# A nanobody on ThiS, residue by residue

The target is ThiS, a thiamine biosynthesis protein from Bacillaceae; the sequence shown may be one domain of it. The structures here, and every claim about better or worse binding, come from a model's prediction and not from an experiment at the bench.

Target, ThiS: MKLKINGDVVQVPDALKSVKELLEHLKLNDQIIIAEVNEEIIQNEKQNNTQIKENDKIELVRFVGGG

Starting nanobody, numbered sequentially from its first residue: DVQLVESGGGSVQAGGSLRLSCAASGKTLYKYVVGWFRQAPGKEREGVAAGMWAVSTTYYADSVKGRFTVSLDNAENTVYLQMNSLKPEDTALYYCAALRFSLRSVDDPNGYDYWGQGTQVTVSS

Predicted starting complex, target first:
Amino acid sequence: MKLKINGDVVQVPDALKSVKELLEHLKLNDQIIIAEVNEEIIQNEKQNNTQIKENDKIELVRFVGGG
Amino acid sequence: DVQLVESGGGSVQAGGSLRLSCAASGKTLYKYVVGWFRQAPGKEREGVAAGMWAVSTTYYADSVKGRFTVSLDNAENTVYLQMNSLKPEDTALYYCAALRFSLRSVDDPNGYDYWGQGTQVTVSS
């Protein structure tokens, strides 16, 4: 499926169901990542239960220092 | 677009305190990441503190932990940097900056879209 991630069109496996699975696919699962899906900020504890679909607009913030 | 204006800089003796303000216009800062940066003469700009209050998250550089506190006044759309136990090494031009989304670290100035003009902090021995 195609997603719009931070303004870029990104192709990801159709098997990805949730924001958490997307973050694992992107190798971001060991970091504090704040997500907004279609202009709604997703609480971190809700990431596993938030579905993603074709053409979703996803905005990510990496909230860590020392980078 | 967001426009940022810093204030509250000045000169203090070591051990003193200052509170910097970052007043915003255009958009509310609640959903933004707001970072404080500083640049001393001959050094690169470095991240000091950051916050994103929509998700109650803050960051502090190790050099300022326990001495500096970042906060937001939503009603005034203003972010504060409370600086306590100031040291001569804290002398720098301090900037506030804002970003909505980036995969860069919050202490990386290249991730920030909007910048204030800076306010000078001078800490004497």

## CDR2 beside F63

In the binder's CDR2, G51 has no side chain and only grazes the target's F63. What should the substitution G51S do, adding a small polar group there?

Result: No change is expected, so the best design so far stays as it was. S51 makes the same slight contact with F63. A hydroxyl that finds no partner probably adds little, which would fit the flat outcome.

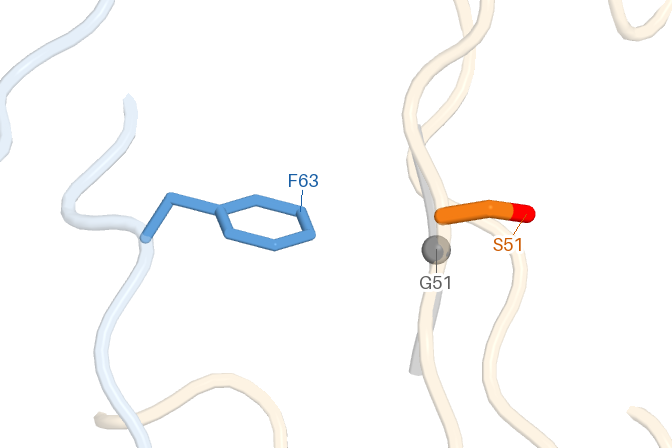
G51S in close-up, with the old side chain gray, the new one orange and the target's F63 blue. Only one of the repeated predictions is pictured each time, with dashes for its possible hydrogen bonds; a bond that most other predictions lack is treated as absent in the text.

T57, also in CDR2, rests against the target's F63. It is a short side chain with a polar hydroxyl. Does T57L, which is larger and wholly apolar, suit this spot better?

Result: The substitution is predicted to boost binding, and L57 is carried forward. L57 keeps F63 and adds the target's I34. In the same model, the binder's S105 loses its hydrogen bond to the backbone of G67, so the gain comes despite a loss elsewhere. The likely reason is that an apolar side chain is better matched to isoleucine and phenylalanine.

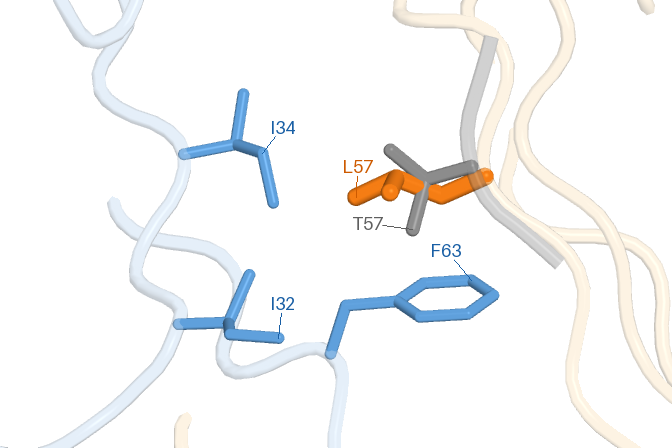
T57L in close-up, with the target's I32, I34 and F63 drawn.

## CDR3 along the target's edge

S105 sits in the binder's CDR3 and hydrogen-bonds to the target's R62. What happens with S105Q, which stays polar but reaches further?

Result: The two designs are level by the score, and S105 is kept. Q105 gives up R62, rests against V64 and hydrogen-bonds to the backbone of G66. One polar contact seems to have been traded for another, which may be why nothing is gained or lost overall.

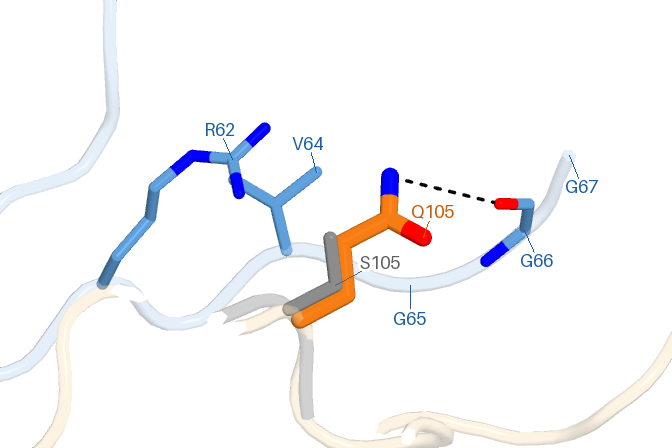
S105Q in close-up, with the target's R62, V64, G65, G66 and G67 drawn.

F101 in CDR3 lies against the target's N6 and E59. Would F101M, which swaps the aromatic ring for a flexible apolar chain, do as well?

Result: The substitution is inferior by the score, and the best design so far keeps F101. M101 still touches both N6 and E59, so the listed contacts do not explain the drop.

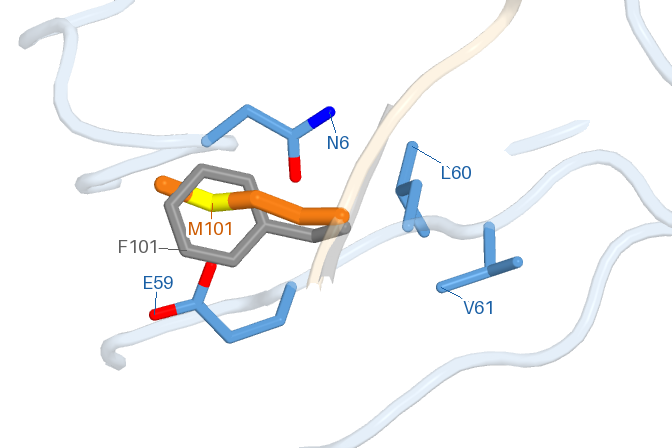
F101M in close-up, with the target's N6, E59, L60 and V61 drawn.

L103, further along CDR3, sits against the target's L28 and L60. What does the interface look like after L103G, which removes that side chain altogether?

Result: A large loss is predicted, and L103 stays. The model can no longer place the binder dependably on the target, so there are no new contacts to read. Leucine's apolar side chain probably helps to hold the complex together through L28 and L60, and glycine has nothing to put in its place.

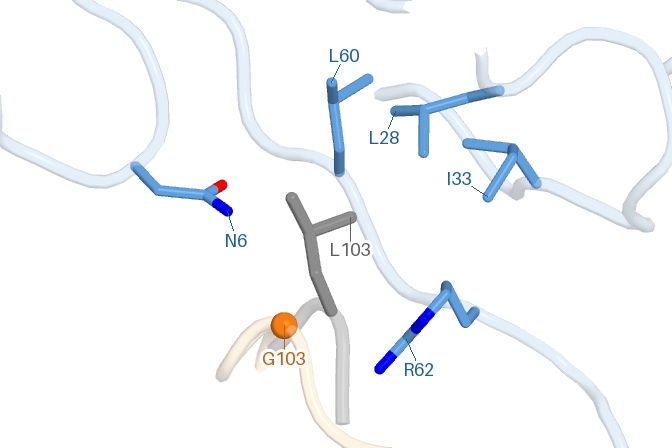
L103G in close-up, with the target's N6, L28, I33, L60 and R62 drawn.

V106 in CDR3 does two things: its side chain rests against the target's F63, and its backbone pairs with the backbone of V64. Can V106Q, longer and polar, fill the same role?

Result: V106Q is expected to hurt, and V106 is retained. Q106 touches F63 and V64, and its side chain hydrogen-bonds to the backbone of V64. Around it, Y59 and D107 lose their contact with G65, and S105 loses its bond to R62, although K31 gains a salt bridge with E36. A polar side chain is probably a poorer partner for F63 than valine.

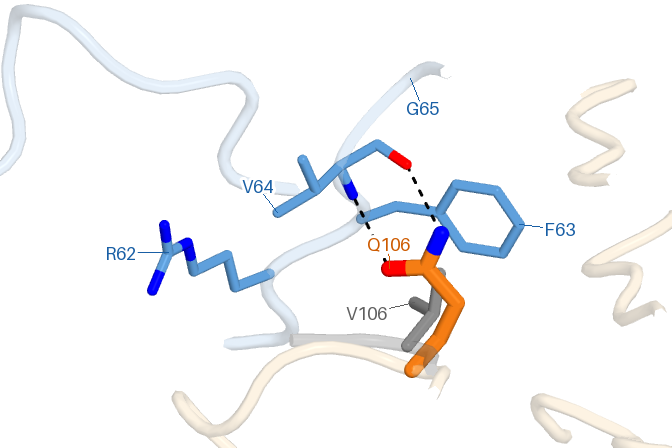
V106Q in close-up, with the target's R62, F63, V64 and G65 drawn.

L99, near the start of CDR3, just brushes the target's V61. Does L99I, an apolar residue of the same size but different shape, matter here?

Result: Predicted binding is unchanged, and L99 remains. I99 has no lasting contact with the target. Elsewhere, K31 gains a salt bridge with E36 and a hydrogen bond to the backbone of E39, while M52 exchanges I34 for V61. Those shifts bring no predicted benefit, a useful warning against counting contacts.

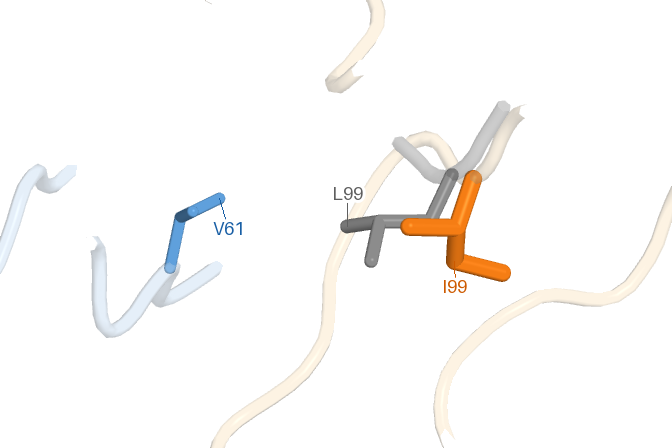
L99I in close-up, with the target's V61 drawn.

Back at position 101, F101 still lies against the target's N6 and E59. If methionine is replaced as the candidate by the more compact leucine, how does F101L fare?

Result: F101L is predicted to diminish binding, so phenylalanine stays. L101 touches the same two residues. K31 gains its contacts with E36 and E39, but S102 loses its backbone pairing with L60. That lost pairing may contribute, though the contacts at position 101 itself do not settle the matter.

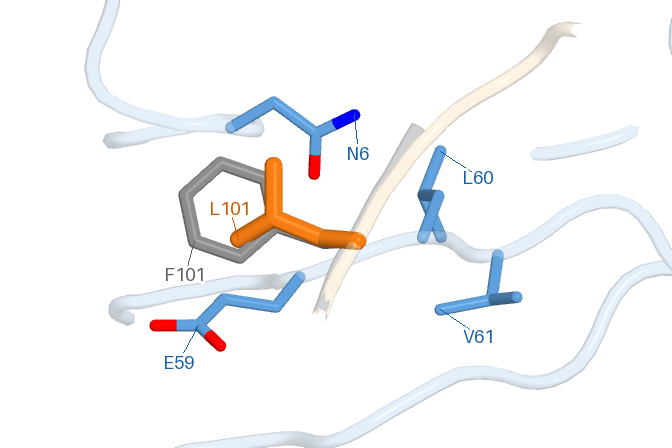
F101L in close-up, with the target's N6, E59, L60 and V61 drawn.

## CDR2 against I34 and F63

L57, now part of the best design so far, rests against the target's I34 and F63. Would L57Y, with an aromatic ring and a hydroxyl, make more of this place?

Result: By the score L57Y is inferior, and L57 is kept. Yet Y57 touches more of the target: I32, I34, N44 and F63, with a hydrogen bond to N44. The contacts alone would suggest an improvement, and they do not explain why none is predicted.

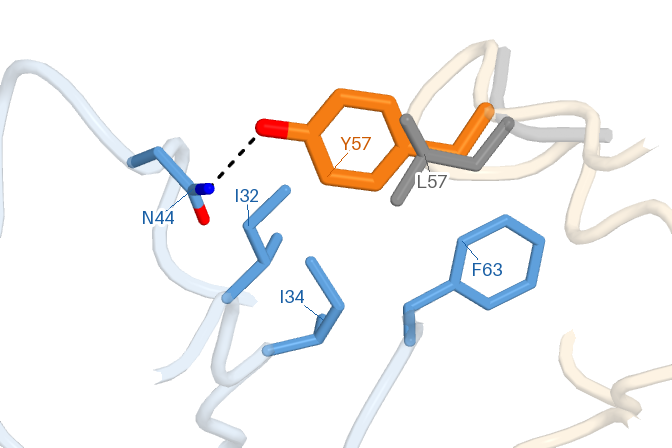
L57Y in close-up, with the target's I32, I34, N44 and F63 drawn.

Next door, T58 only skims the target's F63. What should be expected of T58P, where the side chain is joined back to the backbone?

Result: T58P is expected to hurt and is not carried forward. P58 touches F63 as lightly as before, and K31 even gains contacts with E36 and E39. Because the direct contact hardly changes, the likelier cause is proline's restriction of the binder's own backbone.

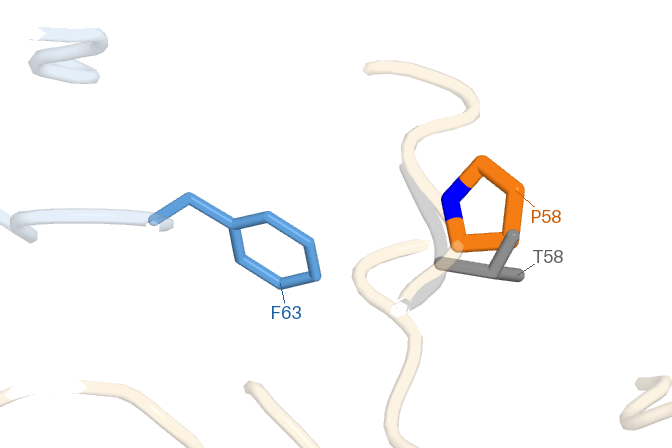
T58P in close-up, with the target's F63 drawn.

V55, elsewhere in CDR2, sits against the target's I34. Can V55P, still apolar and of similar size, take over?

Result: The prediction is for weaker binding, and V55 stays in place. P55 keeps the contact with I34, and F101 gains one with V61. With nothing visibly lost, proline's rigidity is again a reasonable suspect, but only an inference.

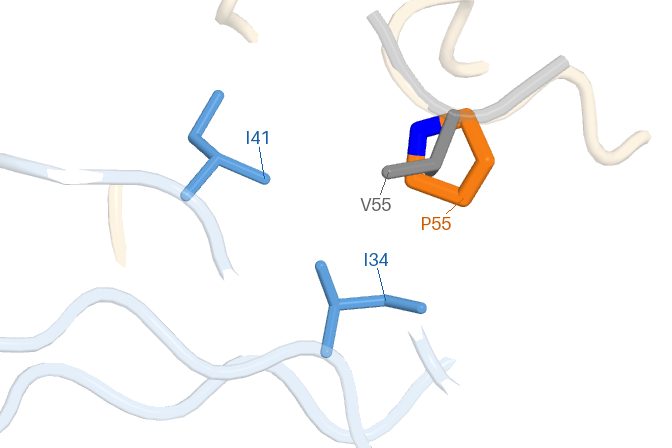
V55P in close-up, with the target's I34 and I41 drawn.

## CDR3 at N6, E59 and L60

F101 remains against the target's N6 and E59, both of them polar. What if the large apolar side chain gives way to a small polar one, as in F101S?

Result: F101S is superior by the score and becomes the best design so far. S101 still touches N6 and E59, and now hydrogen-bonds to both. K31 gains a salt bridge with E36 and a hydrogen bond to the backbone of E39, and M52 reaches V61, while S105 loses its bond to R62. The likely reason is polarity: serine can bond with N6 and E59, which phenylalanine, methionine and leucine cannot do through their side chains.

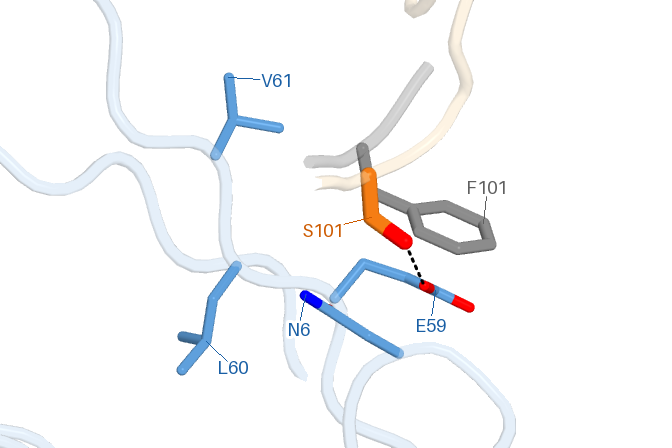
F101S in close-up, with the target's N6, E59, L60 and V61 drawn.

With S101 in place, L103 sits against the target's L28 and L60, and its backbone hydrogen-bonds to R62. Does this changed surrounding make L103G tolerable?

Result: Again a large loss is predicted, and L103 is kept. The binder's placement on the target becomes unreliable, as it did before F101S. The same outcome in two backgrounds strengthens the inference that the apolar side chain at 103 is needed.

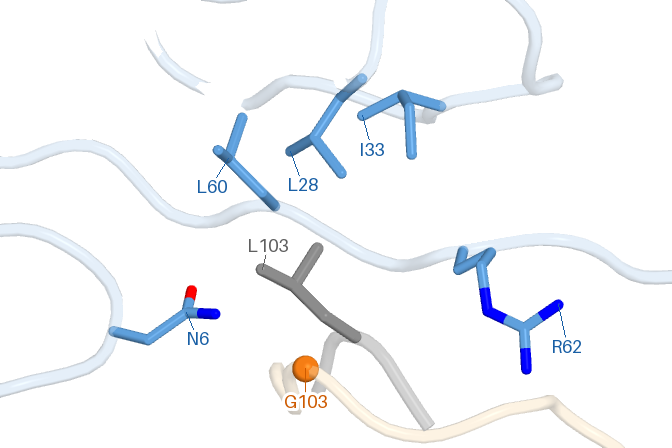
L103G in the later design in close-up, with the target's N6, L28, I33, L60 and R62 drawn.

## Where CDR2 and CDR3 meet the target

A50, at the start of CDR2, has only a faint contact with the target's F63. Is its single methyl group dispensable, as A50G would test?

Result: A50G is predicted to diminish binding, and A50 stays. G50 has no stable contact with the target. Its neighbors shift too: V33 loses F63, M52 loses V61 and S105 loses V64. The small methyl group may help to keep this region in order, since its own contact was so slight.

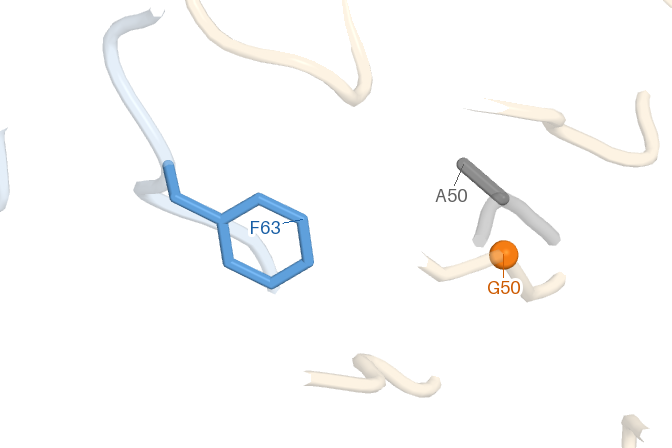
A50G in close-up, with the target's F63 drawn.

R100 in CDR3 forms a salt bridge with the target's E36 and rests against E59. R100Y gives up the positive charge for an aromatic ring with a hydroxyl. Is that a fair exchange?

Result: The exchange is expected to help, and Y100 is carried forward. Y100 hydrogen-bonds to E36 and lies against both E36 and E59. The binder's K31 already offers E36 a positive charge, so a second one at position 100 may be less valuable than tyrosine's broader contact.

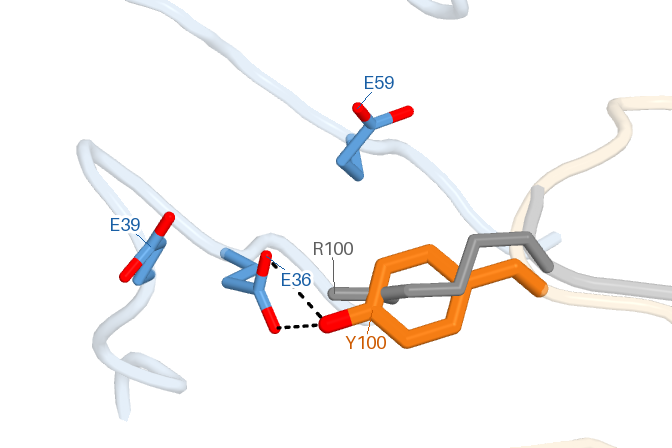
R100Y in close-up, with the target's E36, E39 and E59 drawn.

A50 still just grazes the target's F63. Having seen glycine there, what would A50E do, with a long, negatively charged side chain?

Result: A large drop is predicted, and alanine remains. The model finds no dependable placement for the binder. A big charged group is probably unwelcome beside the apolar F63.

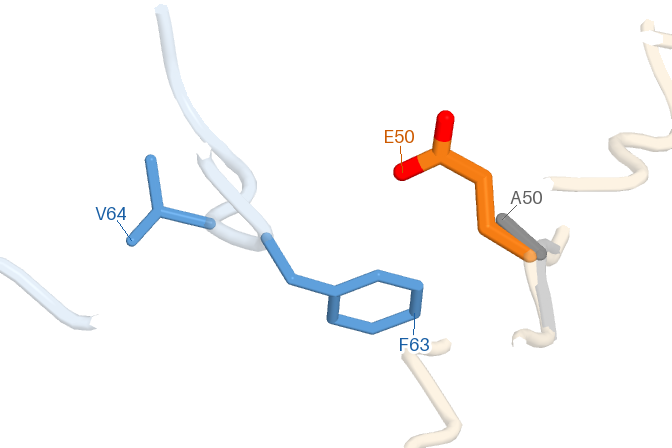
A50E in close-up, laid onto the earlier design's pose, with the target's F63 and V64 drawn.

T58 keeps its slight contact with the target's F63. T58V replaces the hydroxyl with a methyl group at nearly the same size. Does the polarity matter?

Result: The round ends level, and T58 is retained. V58 meets F63 just as lightly. Neither the lost hydroxyl nor the added methyl group seems to count for much here.

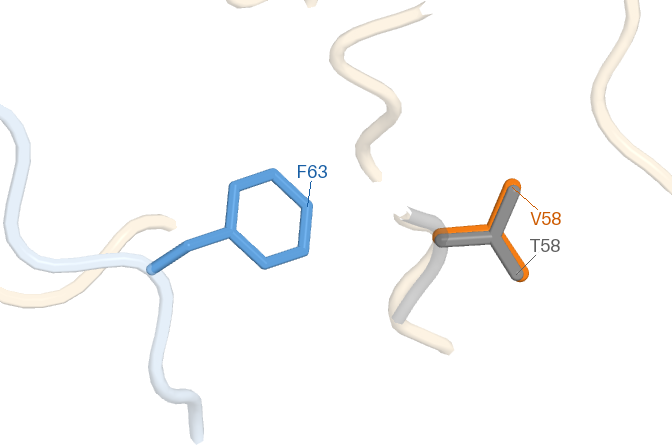
T58V in close-up, with the target's F63 drawn.

If valine is neutral, perhaps a longer apolar side chain could gain more from the target's F63. Does T58I turn the light contact of T58 into a firmer one?

Result: No difference is predicted, and the best design so far keeps T58. I58 still barely meets F63. The extra length apparently finds no new surface, in keeping with the valine result.

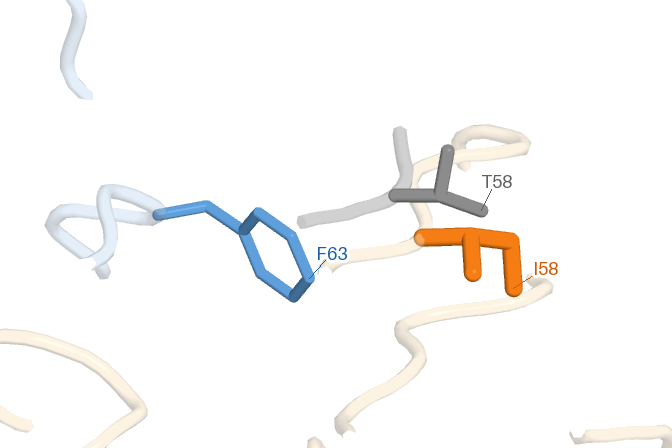
T58I in close-up, with the target's F63 drawn.

R104 in CDR3 makes a marginal contact with the target's R62, another positively charged residue. Does R104L, which removes the binder's charge, bring relief?

Result: The score does not separate the two, and R104 stays. L104 touches R62 as faintly as arginine did. With so little contact either way, the side chain at 104 probably has little influence.

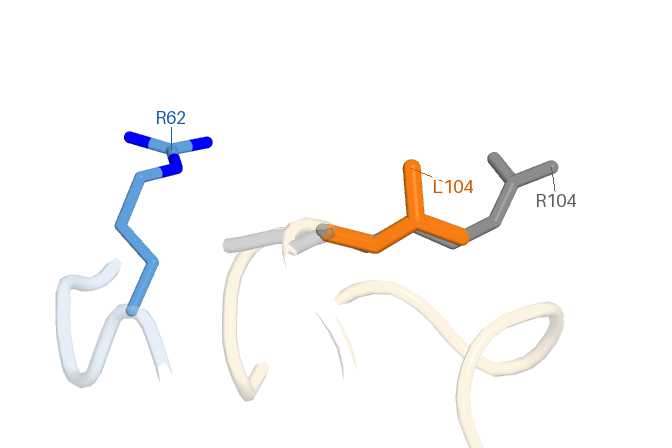
R104L in close-up, with the target's R62 drawn.

## The complete complex

The overall best design carries T57L, F101S and R100Y, and is predicted to be far better than the starting nanobody: DVQLVESGGGSVQAGGSLRLSCAASGKTLYKYVVGWFRQAPGKEREGVAAGMWAVSLTYYADSVKGRFTVSLDNAENTVYLQMNSLKPEDTALYYCAALYSSLRSVDDPNGYDYWGQGTQVTVSS

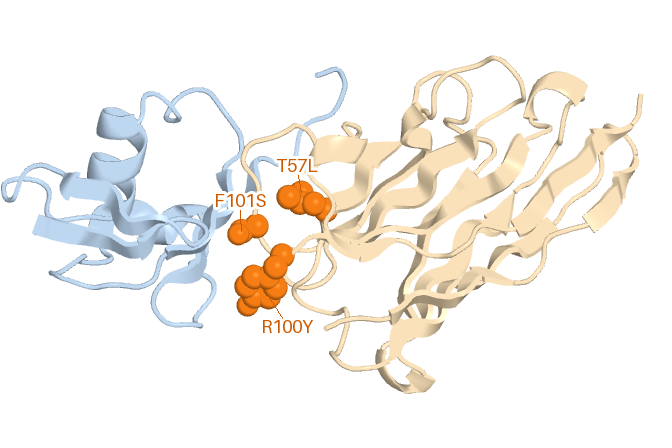
The whole final complex, with the target pale blue, the binder pale orange and the side chains that differ from the start shown as orange spheres.

## What this target wants from a binder

The predictions favor an apolar center with polar contacts around it. At the center, the target offers I34, F63, L28 and L60. Position 57 favors leucine over both threonine and tyrosine, and position 103 needs its leucine, since glycine there fails badly in two backgrounds. Position 106 favors valine over glutamine against F63. The binder's V33, M52 and Y59 also touch F63, but no substitution tests them.

Near N6 and E59, position 101 favors a small polar side chain: serine is preferred to phenylalanine, which in turn is preferred to methionine and leucine. Near E36, tyrosine at 100 is favored over arginine, in a design where K31 already forms a salt bridge with that residue. K31's own value is untested, and its contacts also appear in designs that rank lower.

Position 50 favors alanine, with glycine too little and glutamate far too much. Proline is best avoided at 55 and 58, although 58 accepts threonine, valine or isoleucine. The single substitutions tried at 51, 99, 104 and 105 make no clear difference, so those positions look more forgiving.

The backbone pairings of S102 and V106 with the target's L60, R62 and V64 run through the final model, as do D107's hydrogen bonds to the backbone of G66 and G67. They seem worth preserving, though no round isolates their effect. Above all, a longer list of contacts is no guarantee: L57Y gains several and is still predicted to bind less well.